The target is a flavodoxin from Niallia: MEIAVIYATMSGNTEAIADCIVEGLHRKNYSADIMEIPDIYTMEQVKNYDLVYLGLYTWGEGDFPEECLDMVDGLQGERWDGKHFALFGSGDRSYEHFCGALDRLKEILINRGAIVVAEPLRIEMAPDKEEEEEIFEYVKETLKGAKISNKV

The starting design is a 91-residue minibinder: MSEELVMMARRELWKTLKRIVFAYVDEGEDLSDEDFREVIRRFIREFAEENGVSAEEVEEKLSERSERLMEMLREYQRYVLRFGRRRFPFF

Structure prediction before any mutation:
């Protein structure tokens, strides 16, 4: 199973979540390629993976980060049948739609035939020690979801 | 100018602007509107030269994205200089 962790980060909070996901995958004896969204030039770079952890922060009231817009357009321009995504991100609970960009991304992916294997992981700022354990459980859940969905 | 090259230009502009803004805010300073425009102008010139395309075409293809990036980064630096980077609401 080919796994990627792909993310955009502004102040390092989303990157901190991504680092915990990579550690969680290593604890389960999985390796993953790690990429930042600005380094994705073609959708082929995403299509090479069976499970993609895709992480982004929310801009304003549910908007995508500006550096993610080209990738989001690319995702909308492709079919993703048989591909698994696990969404994660950081946000600020003071906004009405906490991490709302993740909900929009989930809808886009599902509409293009992708499987979103669990509810998006939402962390306020960087993860604390308790949230690190939550992330490890998320990795366990999403790996199980990707294996079960692959049999369909 | 190919769609792939336009996408590369947008990504490299973002990386350049972000790097410079972070360096300034780490020293307690910000970029003015004139500073942003100078950085963008220099980027356009260098990118066009490196990729064998006209600076006028690069500027045209980047104009909307560069204005949006300036607005975002102006808000970022204003907020971070007042409240610190870890409290910026767009993490």
């Amino acid at each position: 199973m080919e796994i990627a962790v792909i993310y955009a980060t502004m102040s390092g909070n989303t990157e901190a979540i991504a680092d915990c996901i990579v550690e969680g995958l290593h604890r389960k004896n999985y390796s993953a390629d790690i990429m930042e969204i600005p380094d994705i030039y073609t959708m082929e770079q995403v299509k090479n993976y069976d499970l993609v952890y895709l992480g982004l922060y929310t801009w304003g009231e549910g908007d995508f980060p500006e550096e993610c817009l080209d990738m989001v357009d690319g995702l909308q321009g492709e079919r993703w049948d048989g591909k698994h995504f696990a969404l994660f991100g950081s946000g600020d609970r003071s906004y009405e739609h906490f991490c709302g960009a993740l909900d929009r991304l989930k809808e886009i992916l599902i509409n293009r035939g992708a499987i979103v294997v669990a509810e998006p992981l939402r962390i306020e700022m960087a993860p604390d020690k308790e949230e690190e354990e939550e992330i490890f459980e998320y990795v366990k859940e999403t790996l199980k979801g990707a294996k079960i969905s692959n049999k369909v | 100018m190919s769609e792939e090259l336009v996408m590369m230009a947008r990504r490299e502009l973002w990386k350049t602007l972000k790097r410079i803004v972070f360096a300034y805010v780490d020293e307690g300073e910000d970029l003015s509107d004139e500073d942003f425009r100078e950085v963008i102008r220099r980027f356009i010139r260098e990118f066009a030269e490196e990729n064998g395309v006209s600076a006028e075409e690069v500027e045209e293809k980047l104009s909307e994205r560069s204005e949006r990036l300036m607005e975002m980064l102006r808000e970022y630096q204003r907020y971070v200089l007042r409240f610190g980077r870890r409290r910026f609401p767009f993490f």

The site on the target is made mostly of loops, including T9 to S11, I37 to T42, and a stretch carrying D92 and Y95. A strand contributes Y57 and W59, and a helix presents the acidic E66, E67 and D70. All structures and binding outcomes here are computed, and none has been tested by experiment. Each variant makes one swap in the reference, the best design so far.

Problem: How would F90L change the predicted interaction with the target?

Solution: It likely wouldn't change it. F90, in the binder's C-terminal loop, rests against target Y95, while the leucine cannot be placed reliably. That aromatic pairing seems dispensable, and the starting design remains the reference.

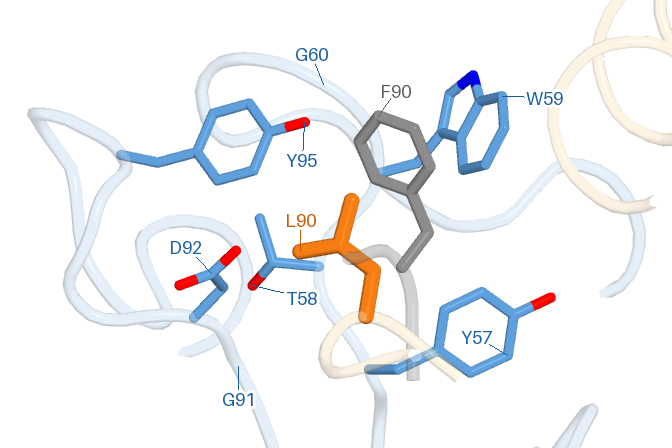
F90L near target W59, D92 and Y95, with the old side chain in gray, the new one in orange and target residues in blue. Only one of the repeated predictions is pictured each time, with dashes for its possible hydrogen bonds; a bond that most other predictions lack is treated as absent in the text.

Problem: Does the P89L variant gain or lose predicted affinity?

Solution: Neither. In the same binder loop, proline touches target D92, whereas leucine reaches target M125. One contact replaces another, and the reference stands.

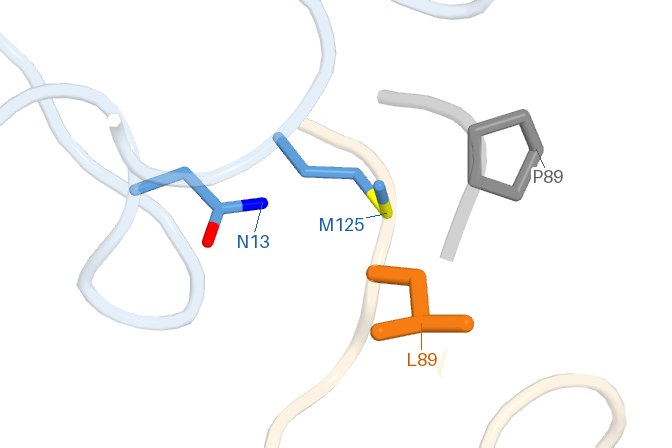
P89L with target N13 and M125, the old binder overlaid on the new pose.

Problem: Does F90I help or hurt in the model?

Solution: Neither. Isoleucine gives up the contact with target Y95 and only grazes target S90. The reference keeps F90, though its ring again looks optional.

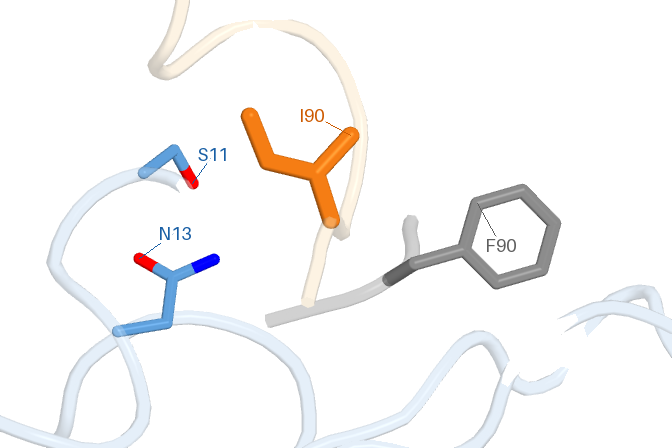
F90I with target S11 and N13, the old binder overlaid on the new pose.

Problem: After P89F, is the binder expected to bind more or less avidly?

Solution: Apparently neither. Phenylalanine keeps proline's contact with target D92 and adds target M125. Covering more surface here brings no clear benefit, so P89 stays.

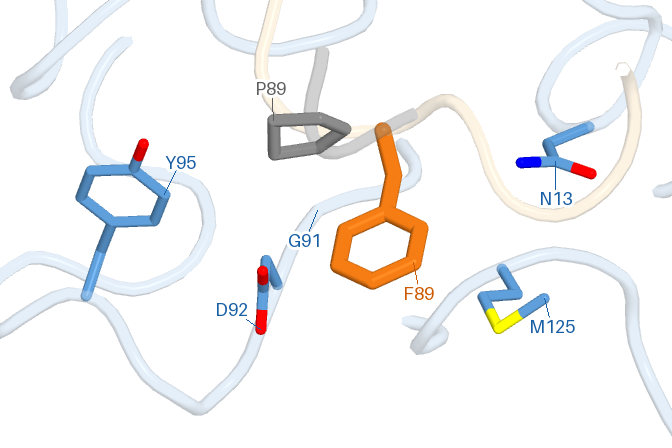
P89F near target D92, Y95 and M125.

Problem: If the R68Y variant were made, would we expect it to lose grip?

Solution: Yes, its predicted grip loosens. R68, on the binder's third helix, lies against target E66 and forms a salt bridge with it. Tyrosine is neutral and finds no well-defined position. Losing the charge pair is the likely cost, and the swap is dropped.

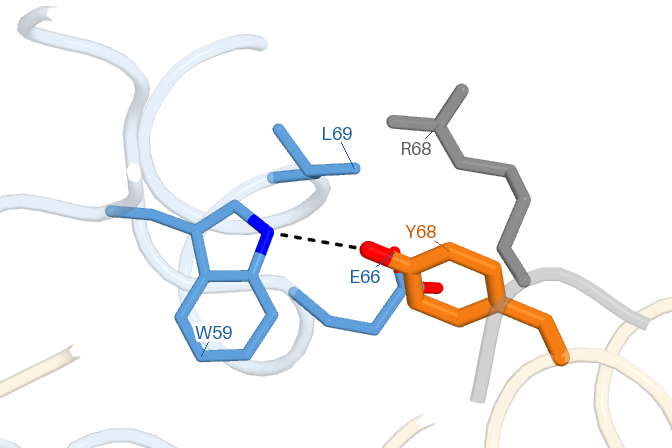
R68Y beside target W59, E66 and L69.

Problem: Good or bad for predicted binding: R11M?

Solution: Very good. R11, on the binder's first helix, sits against target P38 and Y41 and hydrogen bonds to the backbone of target I40. Methionine loses that bond but keeps both packing partners, and binder E4 now meets target T42. A flexible, nonpolar chain probably suits those two rings better than a charged group that must shed water to fit. This variant becomes the reference.

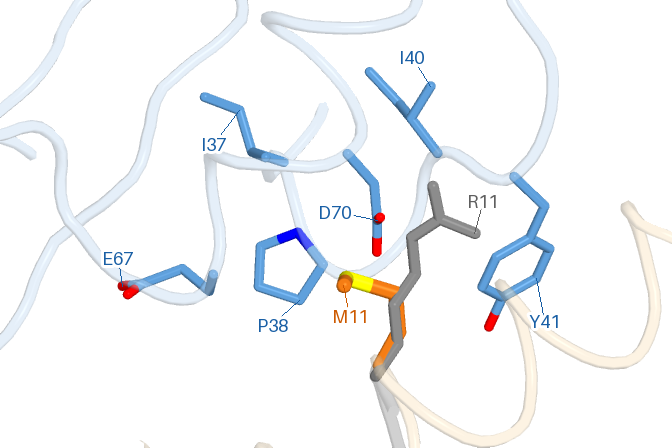
R11M among target P38, I40, Y41, E67 and D70.

Problem: How would E4N change the modelled interaction?

Solution: It would probably leave it as it is. Near the start of the binder's first helix, E4 leans on target T42, while the shorter asparagine just brushes target Y41 and T42. Elsewhere, binder F91 gains a backbone hydrogen bond with target M10. There is no clear net benefit, so E4 stays.

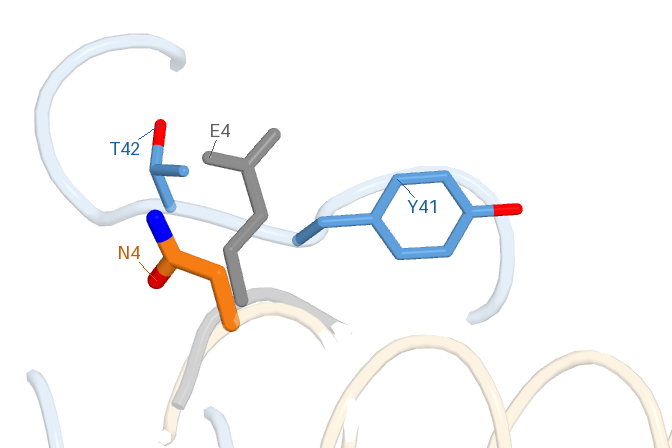
E4N next to target Y41 and T42.

Problem: Does the F90M variant gain or lose computed affinity?

Solution: Neither. In the current reference, F90 touches target G60 and Y95, and methionine trades these for target G91. Binder M11 also picks up target D70, and binder F91 picks up target Y57. The loop seems able to rearrange at little cost, and the reference is unchanged.

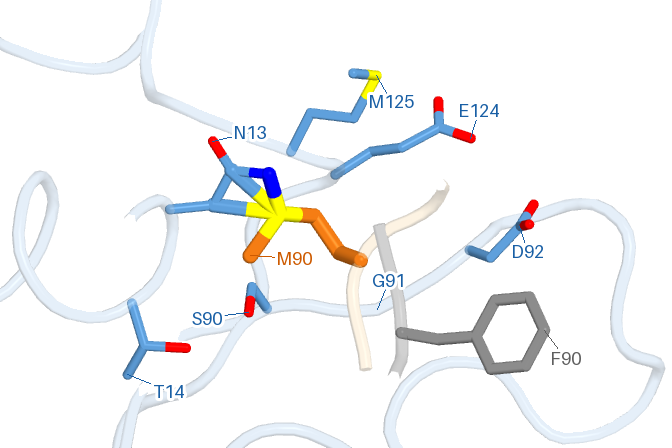
F90M near target S90, G91, D92 and M125.

Problem: Is K18Y predicted to help or hurt?

Solution: It hurts badly. K18, on the binder's first helix, hydrogen bonds to the backbone of target T9 and lies along target M10. Tyrosine still touches M10 but bonds to that residue's backbone instead. The contacts look too similar to explain so large a loss, though lysine's slim shape and positive charge may fit this loop better than a rigid ring. K18 stays.

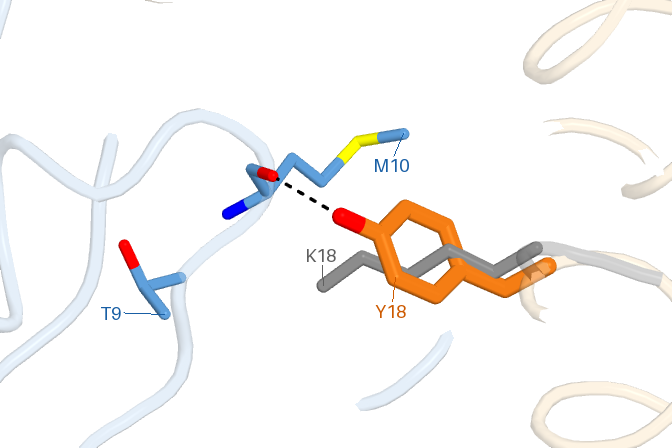
K18Y beside target T9 and M10.

Problem: After W14F, does the modelled binder bind more or less avidly?

Solution: More avidly, it seems. W14, in the middle of the binder's first helix, touches target M10, P38 and E67. Phenylalanine keeps the last two. The contacts alone don't explain the gain, but a smaller ring may settle more easily into this space. W14F joins R11M in the reference.

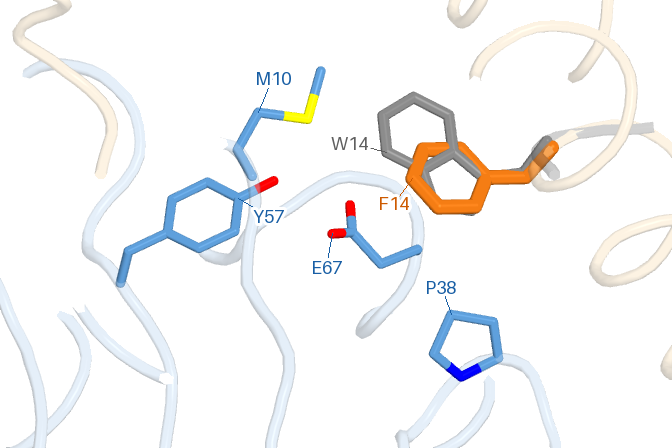
W14F among target M10, P38, Y57 and E67.

Problem: Would the F22G variant be expected to lose grip?

Solution: Yes, its modelled grip slackens. F22, farther along the binder's first helix, covers target M10, and glycine makes no lasting contact. Binder F14 now reaches M10, while binder M11 loses target E67. The likely costs are lost hydrophobic packing and glycine's tendency to destabilize helices. The reference keeps F22.

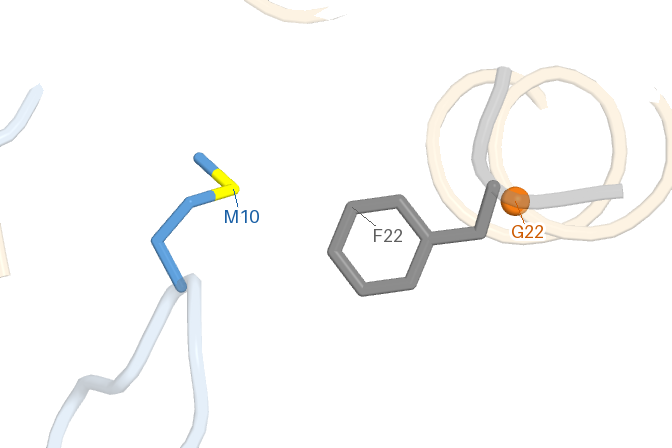
F22G next to target M10.

Problem: Good or bad for computed binding: E27R?

Solution: Neither good nor bad. At this position on the binder's first helix, neither side chain keeps contact with the target, so the charge reversal probably happens too far away to matter. Binder F14 again picks up target M10, but the swap is not kept.

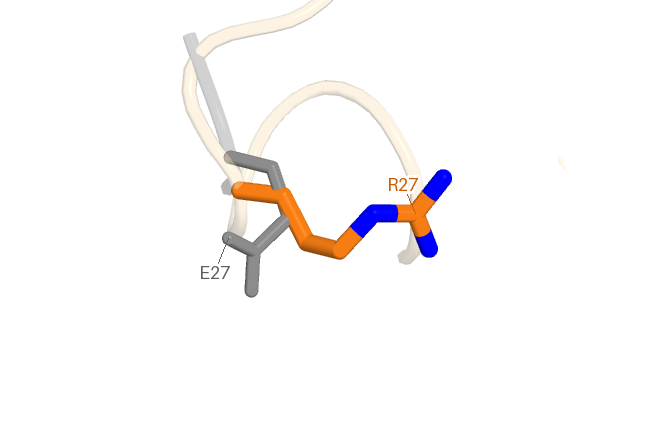
E27R, with no target residue close enough to be drawn.

Problem: How would M7I change the predicted interaction?

Solution: It would strengthen it. Both side chains, early in the binder's first helix, sit against target Y41 and D70. Binder F14 gains target M10, but it does so in the neutral E27R variant too, so that is a poor explanation. Perhaps the branched, less flexible isoleucine fills the space more snugly. M7I is carried into the reference.

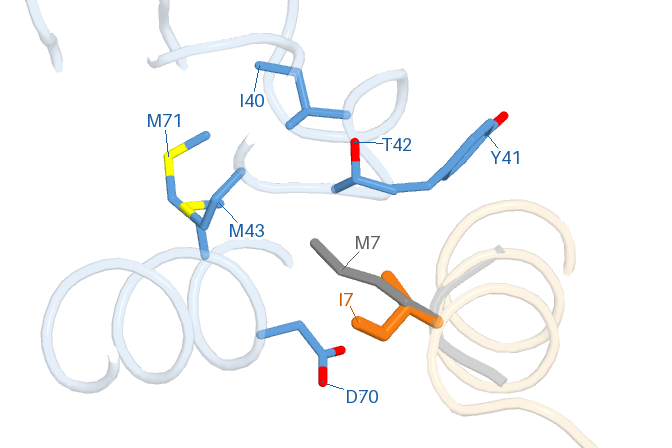
M7I near target Y41, T42, D70 and M71.

Problem: Does the M11R variant gain or lose predicted affinity?

Solution: It loses a great deal. Binder M11 nestles against target P38, Y41 and E67. The restored arginine keeps the first two, hydrogen bonds to the backbones of target I40 and E67, and forms a salt bridge with target D70. Meanwhile, binder F14 loses target M10, and binder R65 replaces R68 in packing against target E66. The new polar bonds apparently cannot repay the cost of burying a charge, which agrees with R11M. Methionine stays.

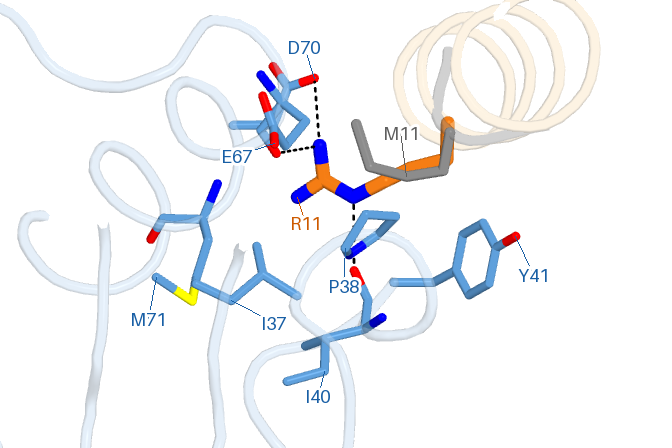
M11R among target P38, I40, Y41, E67 and D70.

Problem: Does F88T help or hurt modelled binding?

Solution: Neither. F88, in the binder's C-terminal loop, only skims target S11 and N13. Threonine adds a hydrogen bond to S11, while binder K15 loses one to target Y41. The two may offset each other, and the reference holds.

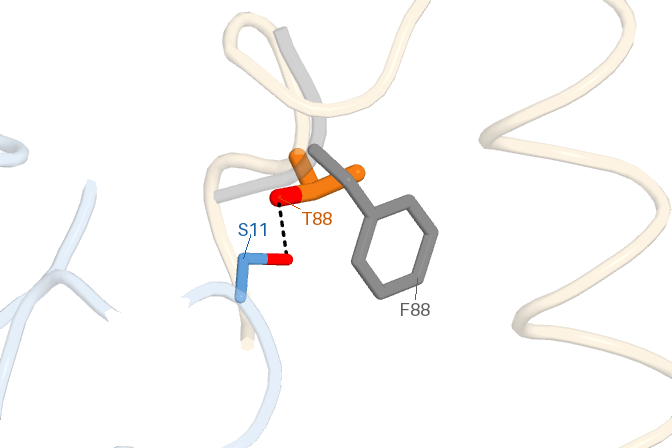
F88T beside target S11.

The best design overall combines R11M, W14F and M7I. It has a confidently modelled interface and is predicted to bind far better than the start.

Its sequence is: MSEELVIMARMELFKTLKRIVFAYVDEGEDLSDEDFREVIRRFIREFAEENGVSAEEVEEKLSERSERLMEMLREYQRYVLRFGRRRFPFF

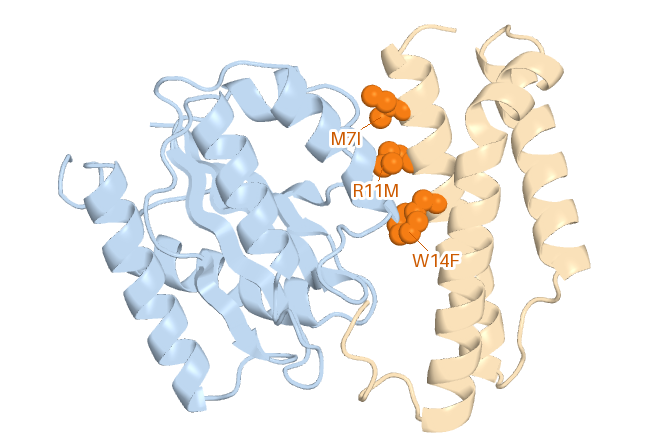
The final complex, with the target in pale blue, the binder in pale orange and side chains that differ from the start as orange spheres.

Against this target, the predictions favor a well-fitted nonpolar face on the binder's first helix. Methionine at 11, against target P38 and Y41, has the strongest support, with isoleucine at 7 and phenylalanine at 14 on either side. Binder F22 covers target M10, helped by M72, Y76 and F91, which go untested.

Around that face, the predictions favor positive charges with specific partners: binder K18 at the backbone of target T9, and binder R68 at target E66. Binder R10, K15 and R65 also pair with target acids, though no swap probes them. Binder positions 4, 27 and 88 to 90 tolerate the swaps tried without gaining from them.

The modelled results argue against tyrosine at binder positions 18 or 68, glycine at 22, and a return to arginine at 11. Even beside an acidic patch, extra polar bonds may be worth less than a nonpolar side chain that fits.